# Side-chain swaps in a minibinder against a bacterial nucleotidyl transferase domain

The target is a bacterial polymerase nucleotidyl transferase domain-containing protein.

Target sequence: MQRSVEEYKERIQNNDYTLFMKQAIIRKLNDFFALQPIEKAWIFGSYSRGEETRKSDMDILVRFDHNANITLFKYAGMVNTLQELLHKKIDLVEEGQLKDFAGESADTDKILIYERRT

Starting binder sequence: SEVERDKRRKTRAFLRMMREMNAQVQRELSEIIEENKNGKLSKEEVAAFQALVIATHRYRVEKRTEHYLRALAQ

Here is the predicted structure of the unmutated complex.
């Protein structure tokens, strides 16, 4: 992996992300994602680059299971739960959705935060 | 020019994604009605589910548009 959970944890220790990604929050996120049809999740965008402001949305990229059928109801529920856990507005983006116009930037910046154990 | 061609390609891709997202919202609004054919949900509950779907769609449209505009500015 280009960027791993270990590298992300290091950045948290050395910058203002520590409040968001403290060990308890990371555990809650992983517990939540483990209940979803999600294989992997990343942070990307301004939060991954350390360029966020107080008003910035946190961009989260997700890879869903091959057979997942994510309705807008399910999407809304995931966003709402993440916003409660993180106390931030969340932009939840499916992997590949931006690729034809913004995908290279997201792929360059993304930092893995969840991977299903198998 | 190459820059203008690249911007047009990105715009076509963005508009295609928007059409797909609009199609999804229309399908899901219709599915709420179809799934309630036995009347298990009240009229108010159907409207609330549809309102949630519409609000969620608008939120996604807003966020995807922000990514698109940022990509054009590069």
């Amino acid at each position: 992996m280009q960027r791993s959970v270990e590298e992300y944890k290091e950045r948290i220790q050395n910058n203002d992300y520590t409040l968001f990604m403290k060990q308890a929050i990371i555990r809650k996120l992983n517990d939540f994602f483990a209940l979803q049809p999600i294989e992997k999740a990343w942070i990307f965008g301004s939060y991954s680059r350390g360029e966020e402001t107080r008003k910035s949305d946190m961009d989260i990229l997700v890879r869903f299971d091959h057979n997942a059928n994510i309705t807008l109801f399910k999407y809304a529920g995931m966003v709402n739960t993440l916003q409660e856990l993180l106390h931030k507005k969340i932009d939840l983006v499916e992997e590949g959705q931006l690729k034809d116009f913004a995908g290279e930037s997201a792929d360059t910046d993304k930092i893995l935060i969840y991977e299903r154990r198998t | 020019s190459e820059v203008e061609r690249d911007k047009r390609r990105k715009t076509r891709a963005f508009l295609r994604m928007m059409r797909e997202m609009n199609a999804q919202v229309q399908r899901e609004l219709s599915e709420i009605i179809e799934e309630n054919k036995n009347g298990k949900l009240s009229k108010e509950e159907v409207a609330a589910f549809q309102a949630l779907v519409i609000a969620t769609h608008r939120y996604r449209v807003e966020k995807r548009t922000e990514h698109y505009l940022r990509a054009l500015a590069q």

All structures and binding effects described here are computed predictions, not experimental measurements.

## 1. Ile32Phe

As a result of Ile32Phe, predicted affinity increases. Ile32, in the binder's first helix, has no persistent contact with the target, whereas Phe32 lies against target Phe73. The larger ring probably reaches hydrophobic surface that isoleucine cannot. Elsewhere, binder Arg64 gains a contact with target Phe101, and binder Arg60 loses one with target Leu72. This variant becomes the running best.

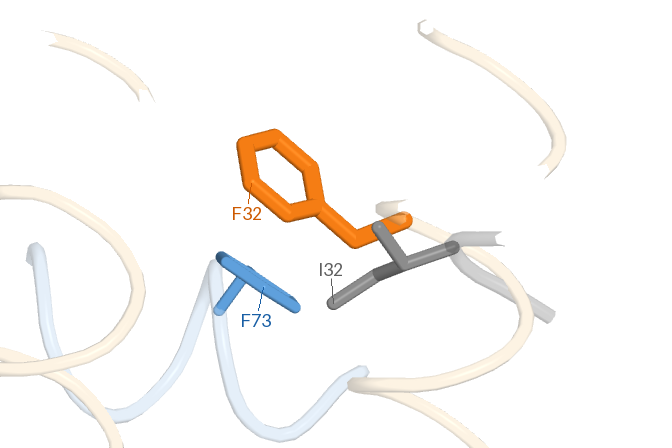
Ile32Phe beside target Phe73, with the old side chain gray, the new one orange and target residues blue. In every panel, a dashed line is a polar contact in that particular model; the description keeps to bonds found in a majority of the models.

## 2. Thr56Asn/Arg64Gln

The Thr56Asn/Arg64Gln variant is predicted to bind far worse and is dropped. Both positions lie in the binder's second helix. Thr56 rests on target Tyr75 and Ala76. Arg64 forms a salt bridge with target Asp91, hydrogen-bonds to Gln97 and the Leu92 backbone, and touches Val93 and Phe101. The variant cannot be placed reliably on the target. Losing the positive charge and putting an amide on a largely nonpolar patch are both plausible costs, which this trial cannot separate.

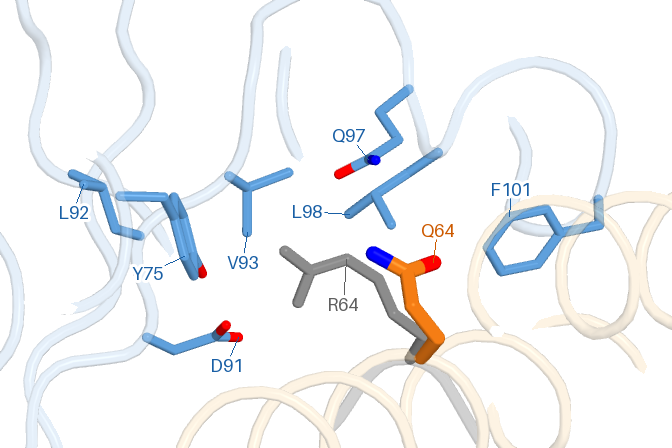
Arg64Gln laid onto the earlier design's pose, near target Asp91, Leu92, Val93, Gln97 and Phe101.

## 3. Val25Leu/Phe32Ile

Under Val25Leu/Phe32Ile, the interface is expected to become much weaker. In the running best, these first-helix residues cover neighboring target side chains, Val25 on Leu72 and Phe32 on Phe73. No dependable binding arrangement emerges for the variant. The swap at 32 undoes the earlier gain, but the starting design binds in the model with Ile32, so the longer Leu25 may also crowd target Leu72. Neither swap is kept.

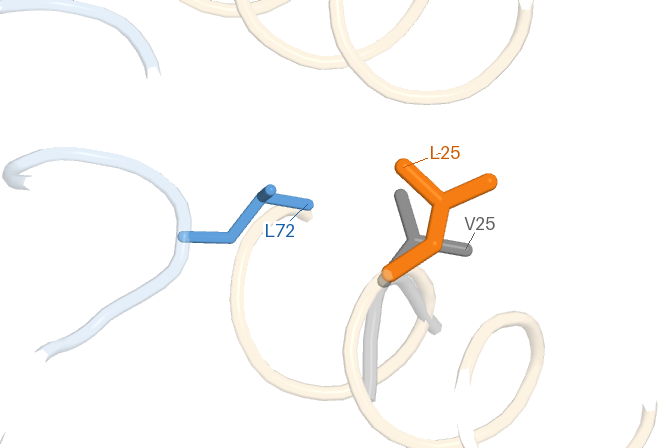
Val25Leu laid onto the earlier design's pose, beside target Leu72.

## 4. Glu28Asp

Relative to the running best, Glu28Asp seems to disfavor complex formation in the model. Glu28, in the first helix, lies along target Thr71 and Leu72 and hydrogen-bonds to the Leu72 backbone. Asp28 keeps the bond and the Leu72 contact but trades Thr71 for Phe73, while binder Arg64 loses touch with target Phe101. With the charge unchanged, glutamate's extra methylene appears to give the better reach. Glu28 stays.

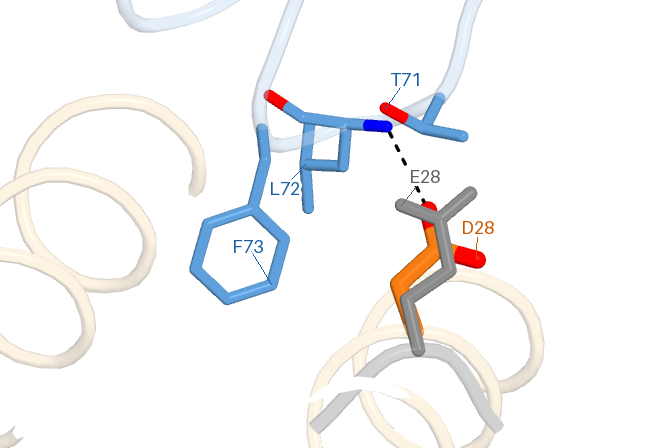
Glu28Asp with target Thr71, Leu72 and Phe73.

## 5. Phe14Val/Tyr59Lys

Predicted affinity after Phe14Val/Tyr59Lys is reduced. In the first helix, Val14 still meets target Phe101, though it offers less surface than Phe14. In the second, Tyr59 hydrogen-bonds to target Asp57 and leans on Lys89, while Lys59 holds no lasting contact. Binder Arg16 gains a salt bridge with target Asp100 and binder Arg60 regains Leu72, but binder Arg64 loses Phe101. Either missing ring could account for the decline, and both swaps are discarded.

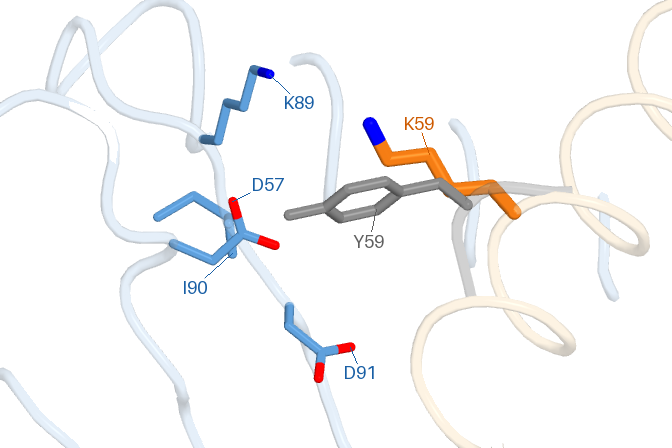
Tyr59Lys with target Asp57, Lys89, Ile90 and Asp91.

## 6. Glu28Tyr/Tyr59Phe

As a result of Glu28Tyr/Tyr59Phe, predicted affinity falls sharply. The variant has no trustworthy modelled complex, so only the old contacts can be examined. Tyr28 puts a bulky ring where a carboxylate bonds to the target's Leu72 backbone, and Phe59 lacks the hydroxyl that bonds to target Asp57. The first is the more drastic chemical change, but this trial alone cannot assign the loss. The running best stands.

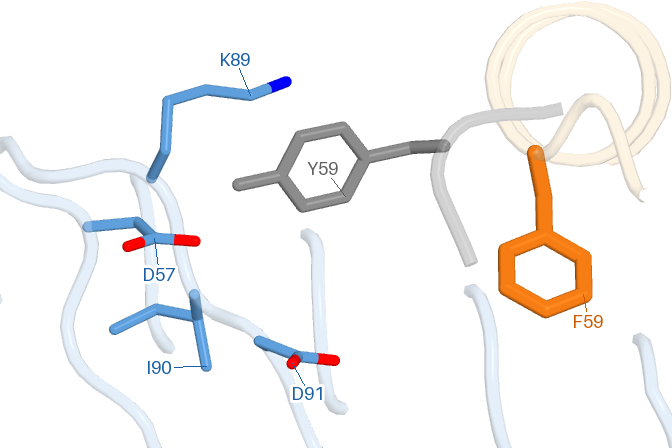
Tyr59Phe laid onto the earlier design's pose, near target Asp57, Lys89, Ile90 and Asp91.

## 7. Ala13Val

The Ala13Val variant is computed to bind worse and is set aside. Alanine and valine at this first-helix position both touch target Asp100, and the only contact lost is between binder Arg64 and target Phe101. The contacts explain little here. Valine is bulkier and less favorable in a helix, and either property might matter.

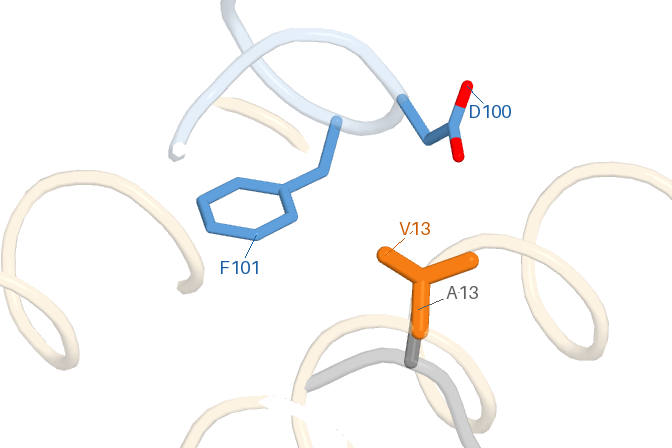
Ala13Val beside target Asp100 and Phe101.

## 8. Gln24Trp/Tyr59Trp

Under Gln24Trp/Tyr59Trp, the modelled interface becomes weaker. Gln24, in the first helix, touches target Leu72, and Trp24 adds Thr71. Trp59 gives up tyrosine's hydrogen bond to target Asp57, but spreads over Asp57, Lys89 and Ile90 and bonds to the Ile90 backbone. Meanwhile, binder Thr56 loses target Tyr75 and binder Arg64 loses target Phe101. One or both indoles may gain local contact at the expense of the overall fit. The pair is not carried forward.

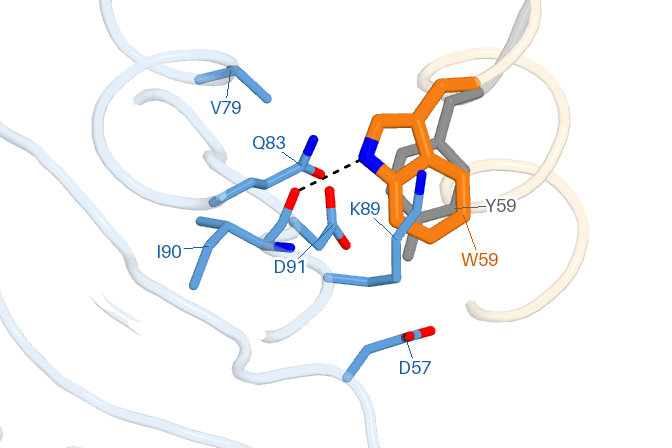
Tyr59Trp among target residues including Asp57, Lys89, Ile90 and Asp91.

## 9. Arg64Glu

Relative to the running best, Arg64Glu is predicted to strongly disfavor complex formation. The model finds no convincing placement for the variant. Glutamate would set a negative charge opposite target Asp91, and it cannot donate hydrogen bonds as arginine does to target Gln97 and the Leu92 backbone. This single swap shows that position 64 is sensitive, and it suggests that Arg64Gln contributes to the loss in trial 2. Arg64 is retained.

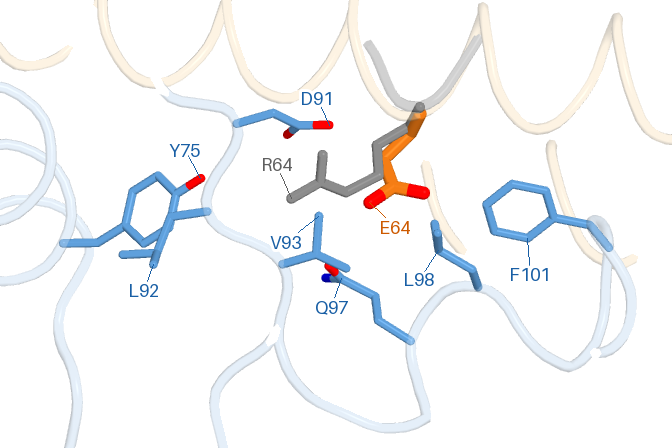
Arg64Glu laid onto the earlier design's pose, near target Asp91, Leu92, Val93, Gln97 and Phe101.

## 10. Tyr59Phe

Predicted affinity after Tyr59Phe is improved. The hydrogen bond to target Asp57 disappears, but the ring now lies against Asp57, Lys89 and Asp91. Binder Lys63 gains a salt bridge with target Asp59, while binder Arg64 loses its bond to the target's Leu92 backbone. The ring, more than the hydroxyl, seems to be what this site uses. The result also points to Glu28Tyr as the main liability in trial 6. Phe59 joins Phe32 in the running best.

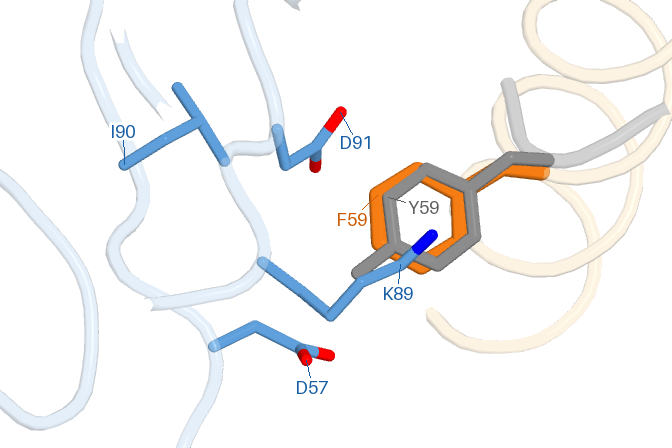
Tyr59Phe with target Asp57, Lys89, Ile90 and Asp91.

## 11. Thr56Val

With Thr56Val, predicted affinity holds about level. Valine keeps threonine's contacts with target Tyr75 and Ala76 and adds Val79. Binder Phe59 also reaches target Ile90, and binder Arg64 recovers its bond to the Leu92 backbone, yet these additions bring no clear benefit. The two side chains have nearly the same shape, which suggests that a compact, branched residue is enough here, with or without a hydroxyl. Thr56 remains.

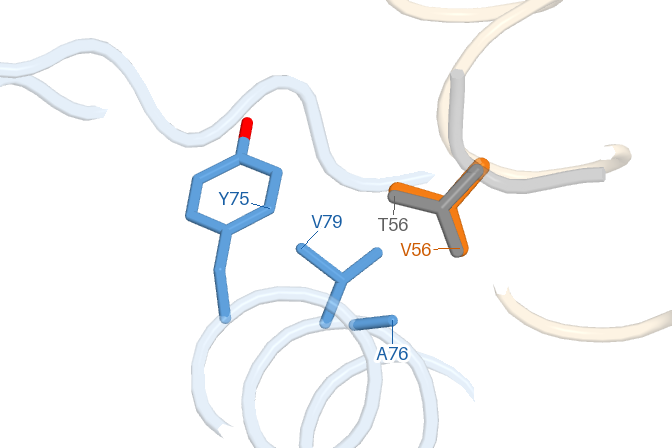
Thr56Val with target Tyr75, Ala76 and Val79.

## 12. Glu28Asp

The Glu28Asp variant, now made with Phe59 present, is predicted to bind far worse and is rejected. Asp28 again keeps its contact and backbone hydrogen bond with target Leu72 and loses Thr71, this time without gaining Phe73. So small a change in contacts does not fully explain the size of the loss, but both trials of this swap suggest that glutamate's length matters.

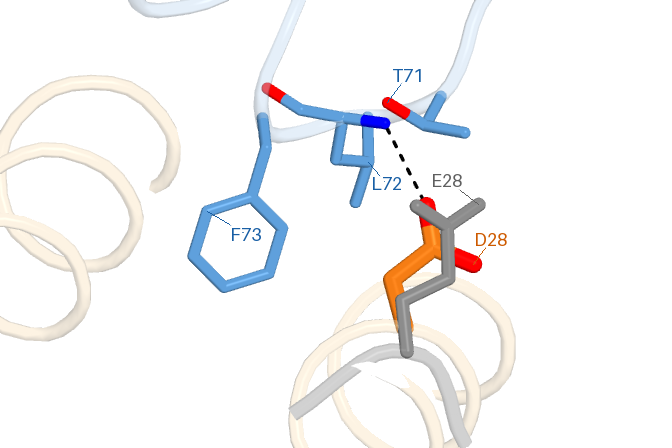
Glu28Asp beside target Thr71, Leu72 and Phe73.

## 13. Gln24Arg/His67Gln

Under Gln24Arg/His67Gln, the interface is expected to become stronger. Arg24 keeps the contact with target Leu72 and adds a hydrogen bond to the Ile70 backbone. In the second helix, Gln67 touches target Leu98 as His67 does, and also hydrogen-bonds to Asp91. Binder Arg16 gains a salt bridge with target Asp100, and binder Thr56 shifts from target Tyr75 to Val79. Each new side chain is a flexible donor that finds a partner without giving up its nonpolar contact. That may explain the gain, though neither can be credited alone. Both enter the running best.

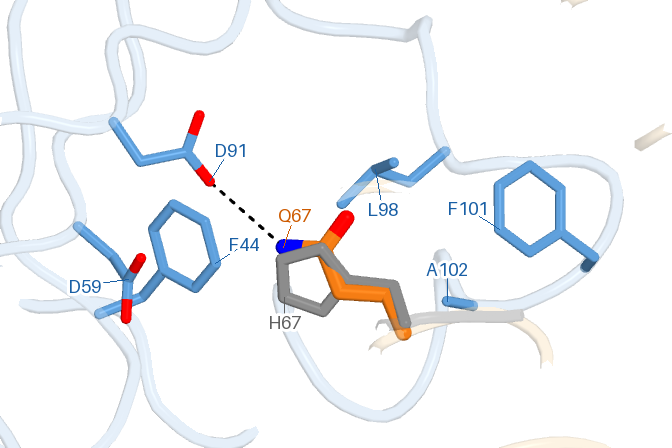
His67Gln among target residues including Phe44, Asp91, Leu98 and Phe101.

## 14. Phe59Tyr

Relative to the running best, Phe59Tyr seems to leave predicted complex formation essentially unaffected. Tyr59 restores the hydrogen bond to target Asp57 while keeping the ring's contacts with Lys89 and Asp91. Phenylalanine's advantage in trial 10 therefore appears to depend on the rest of the binder, and here either ring serves. Phe59 is left in place.

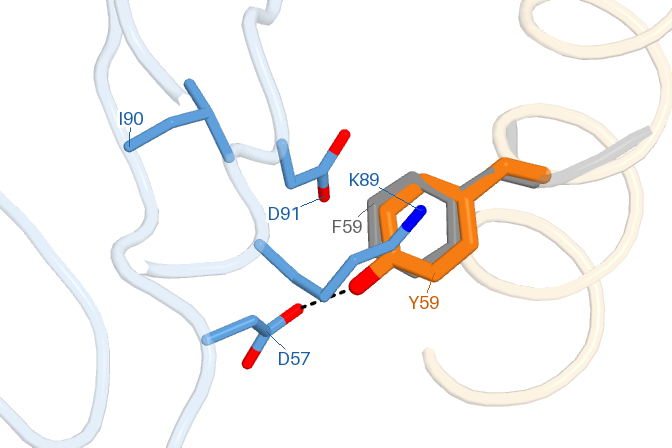
Phe59Tyr with target Asp57, Lys89, Ile90 and Asp91.

## 15. Met17Ile/Ala71Arg

Computed affinity after Met17Ile/Ala71Arg is reduced. Met17, in the first helix, spans target Gln97 and Phe101, whereas Ile17 reaches only Phe101. Ala71, near the end of the second helix, just grazes target Phe101; Arg71 bonds to that residue's backbone and forms a salt bridge with Glu104. Binder Leu29 also gains target Phe73, and binder Arg64 gains Phe101. Losing methionine's flexible reach may outweigh these additions, or Arg71 may carry a cost that its contacts do not reveal. Neither swap is adopted.

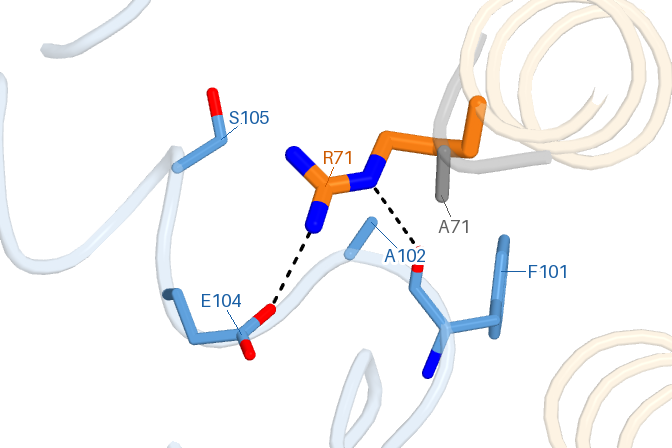
Ala71Arg with target Phe101, Ala102, Glu104 and Ser105.

## 16. Lys63Arg

With Lys63Arg, predicted affinity stays about the same. Lys63, in the second helix, touches target Asp57 and Asp91 and forms salt bridges with Asp57 and Asp59. Arg63 keeps all of these and adds a bridge to Asp91, while binder Gln50 picks up target Phe73. Either positive side chain appears to satisfy this acidic cluster, and the running best keeps Lys63.

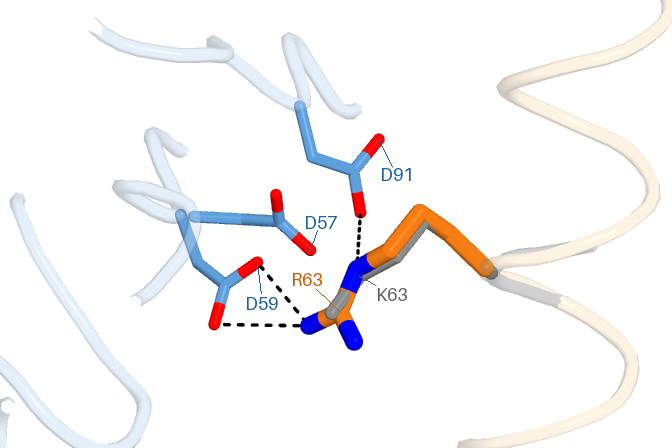
Lys63Arg with target Asp57, Asp59 and Asp91.

## What the predictions favor

The best design overall carries Gln24Arg/Ile32Phe/Tyr59Phe/His67Gln. It is predicted to bind far better than the starting design, and its interface is modelled with confidence.

Final binder sequence: SEVERDKRRKTRAFLRMMREMNARVQRELSEFIEENKNGKLSKEEVAAFQALVIATHRFRVEKRTEQYLRALAQ

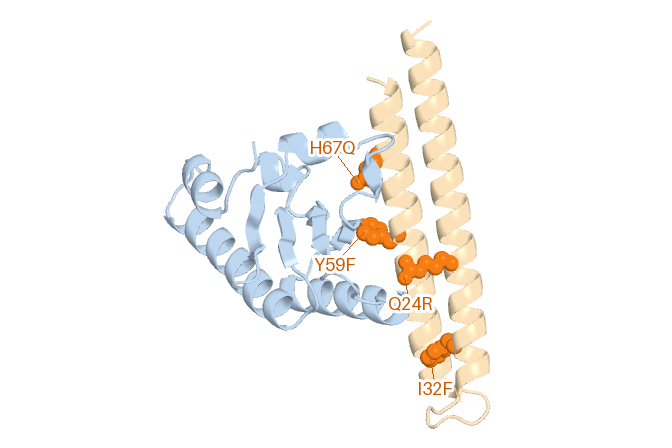
The whole final complex, with the target pale blue, the binder pale orange and the side chains that differ from the start as orange spheres.

On the target's helical patch from Leu72 to Val79, the predictions favor close nonpolar cover. Binder Val25 and Val53 meet Leu72, Phe32 joins Phe49 on Phe73, and threonine or valine suits position 56. At the patch's edge, binder Glu28 and Arg24 have the length to bond to the target backbone at Leu72 and Ile70.

At the target's Asp57, Asp59 and Asp91, the predictions favor positive charge and hydrogen-bond donors: arginine at binder position 64, lysine or arginine at 63, and glutamine at 67, which is tested only together with Arg24. Beside them, position 59 does best with phenylalanine or tyrosine. Around target Asp100 and Phe101, the favored design keeps a small Ala13, a salt bridge from Arg16, and the large hydrophobic side chains of Phe14, Met17 and Tyr68.

The clearest swaps to avoid in the binder are an acid at 64, the shorter aspartate at 28 and valine at 13. Tyrosine at 28 and leucine at 25 are suspect on less direct evidence, as are the tryptophans tried together at 24 and 59. Added contacts alone do not reliably improve predicted binding to this target.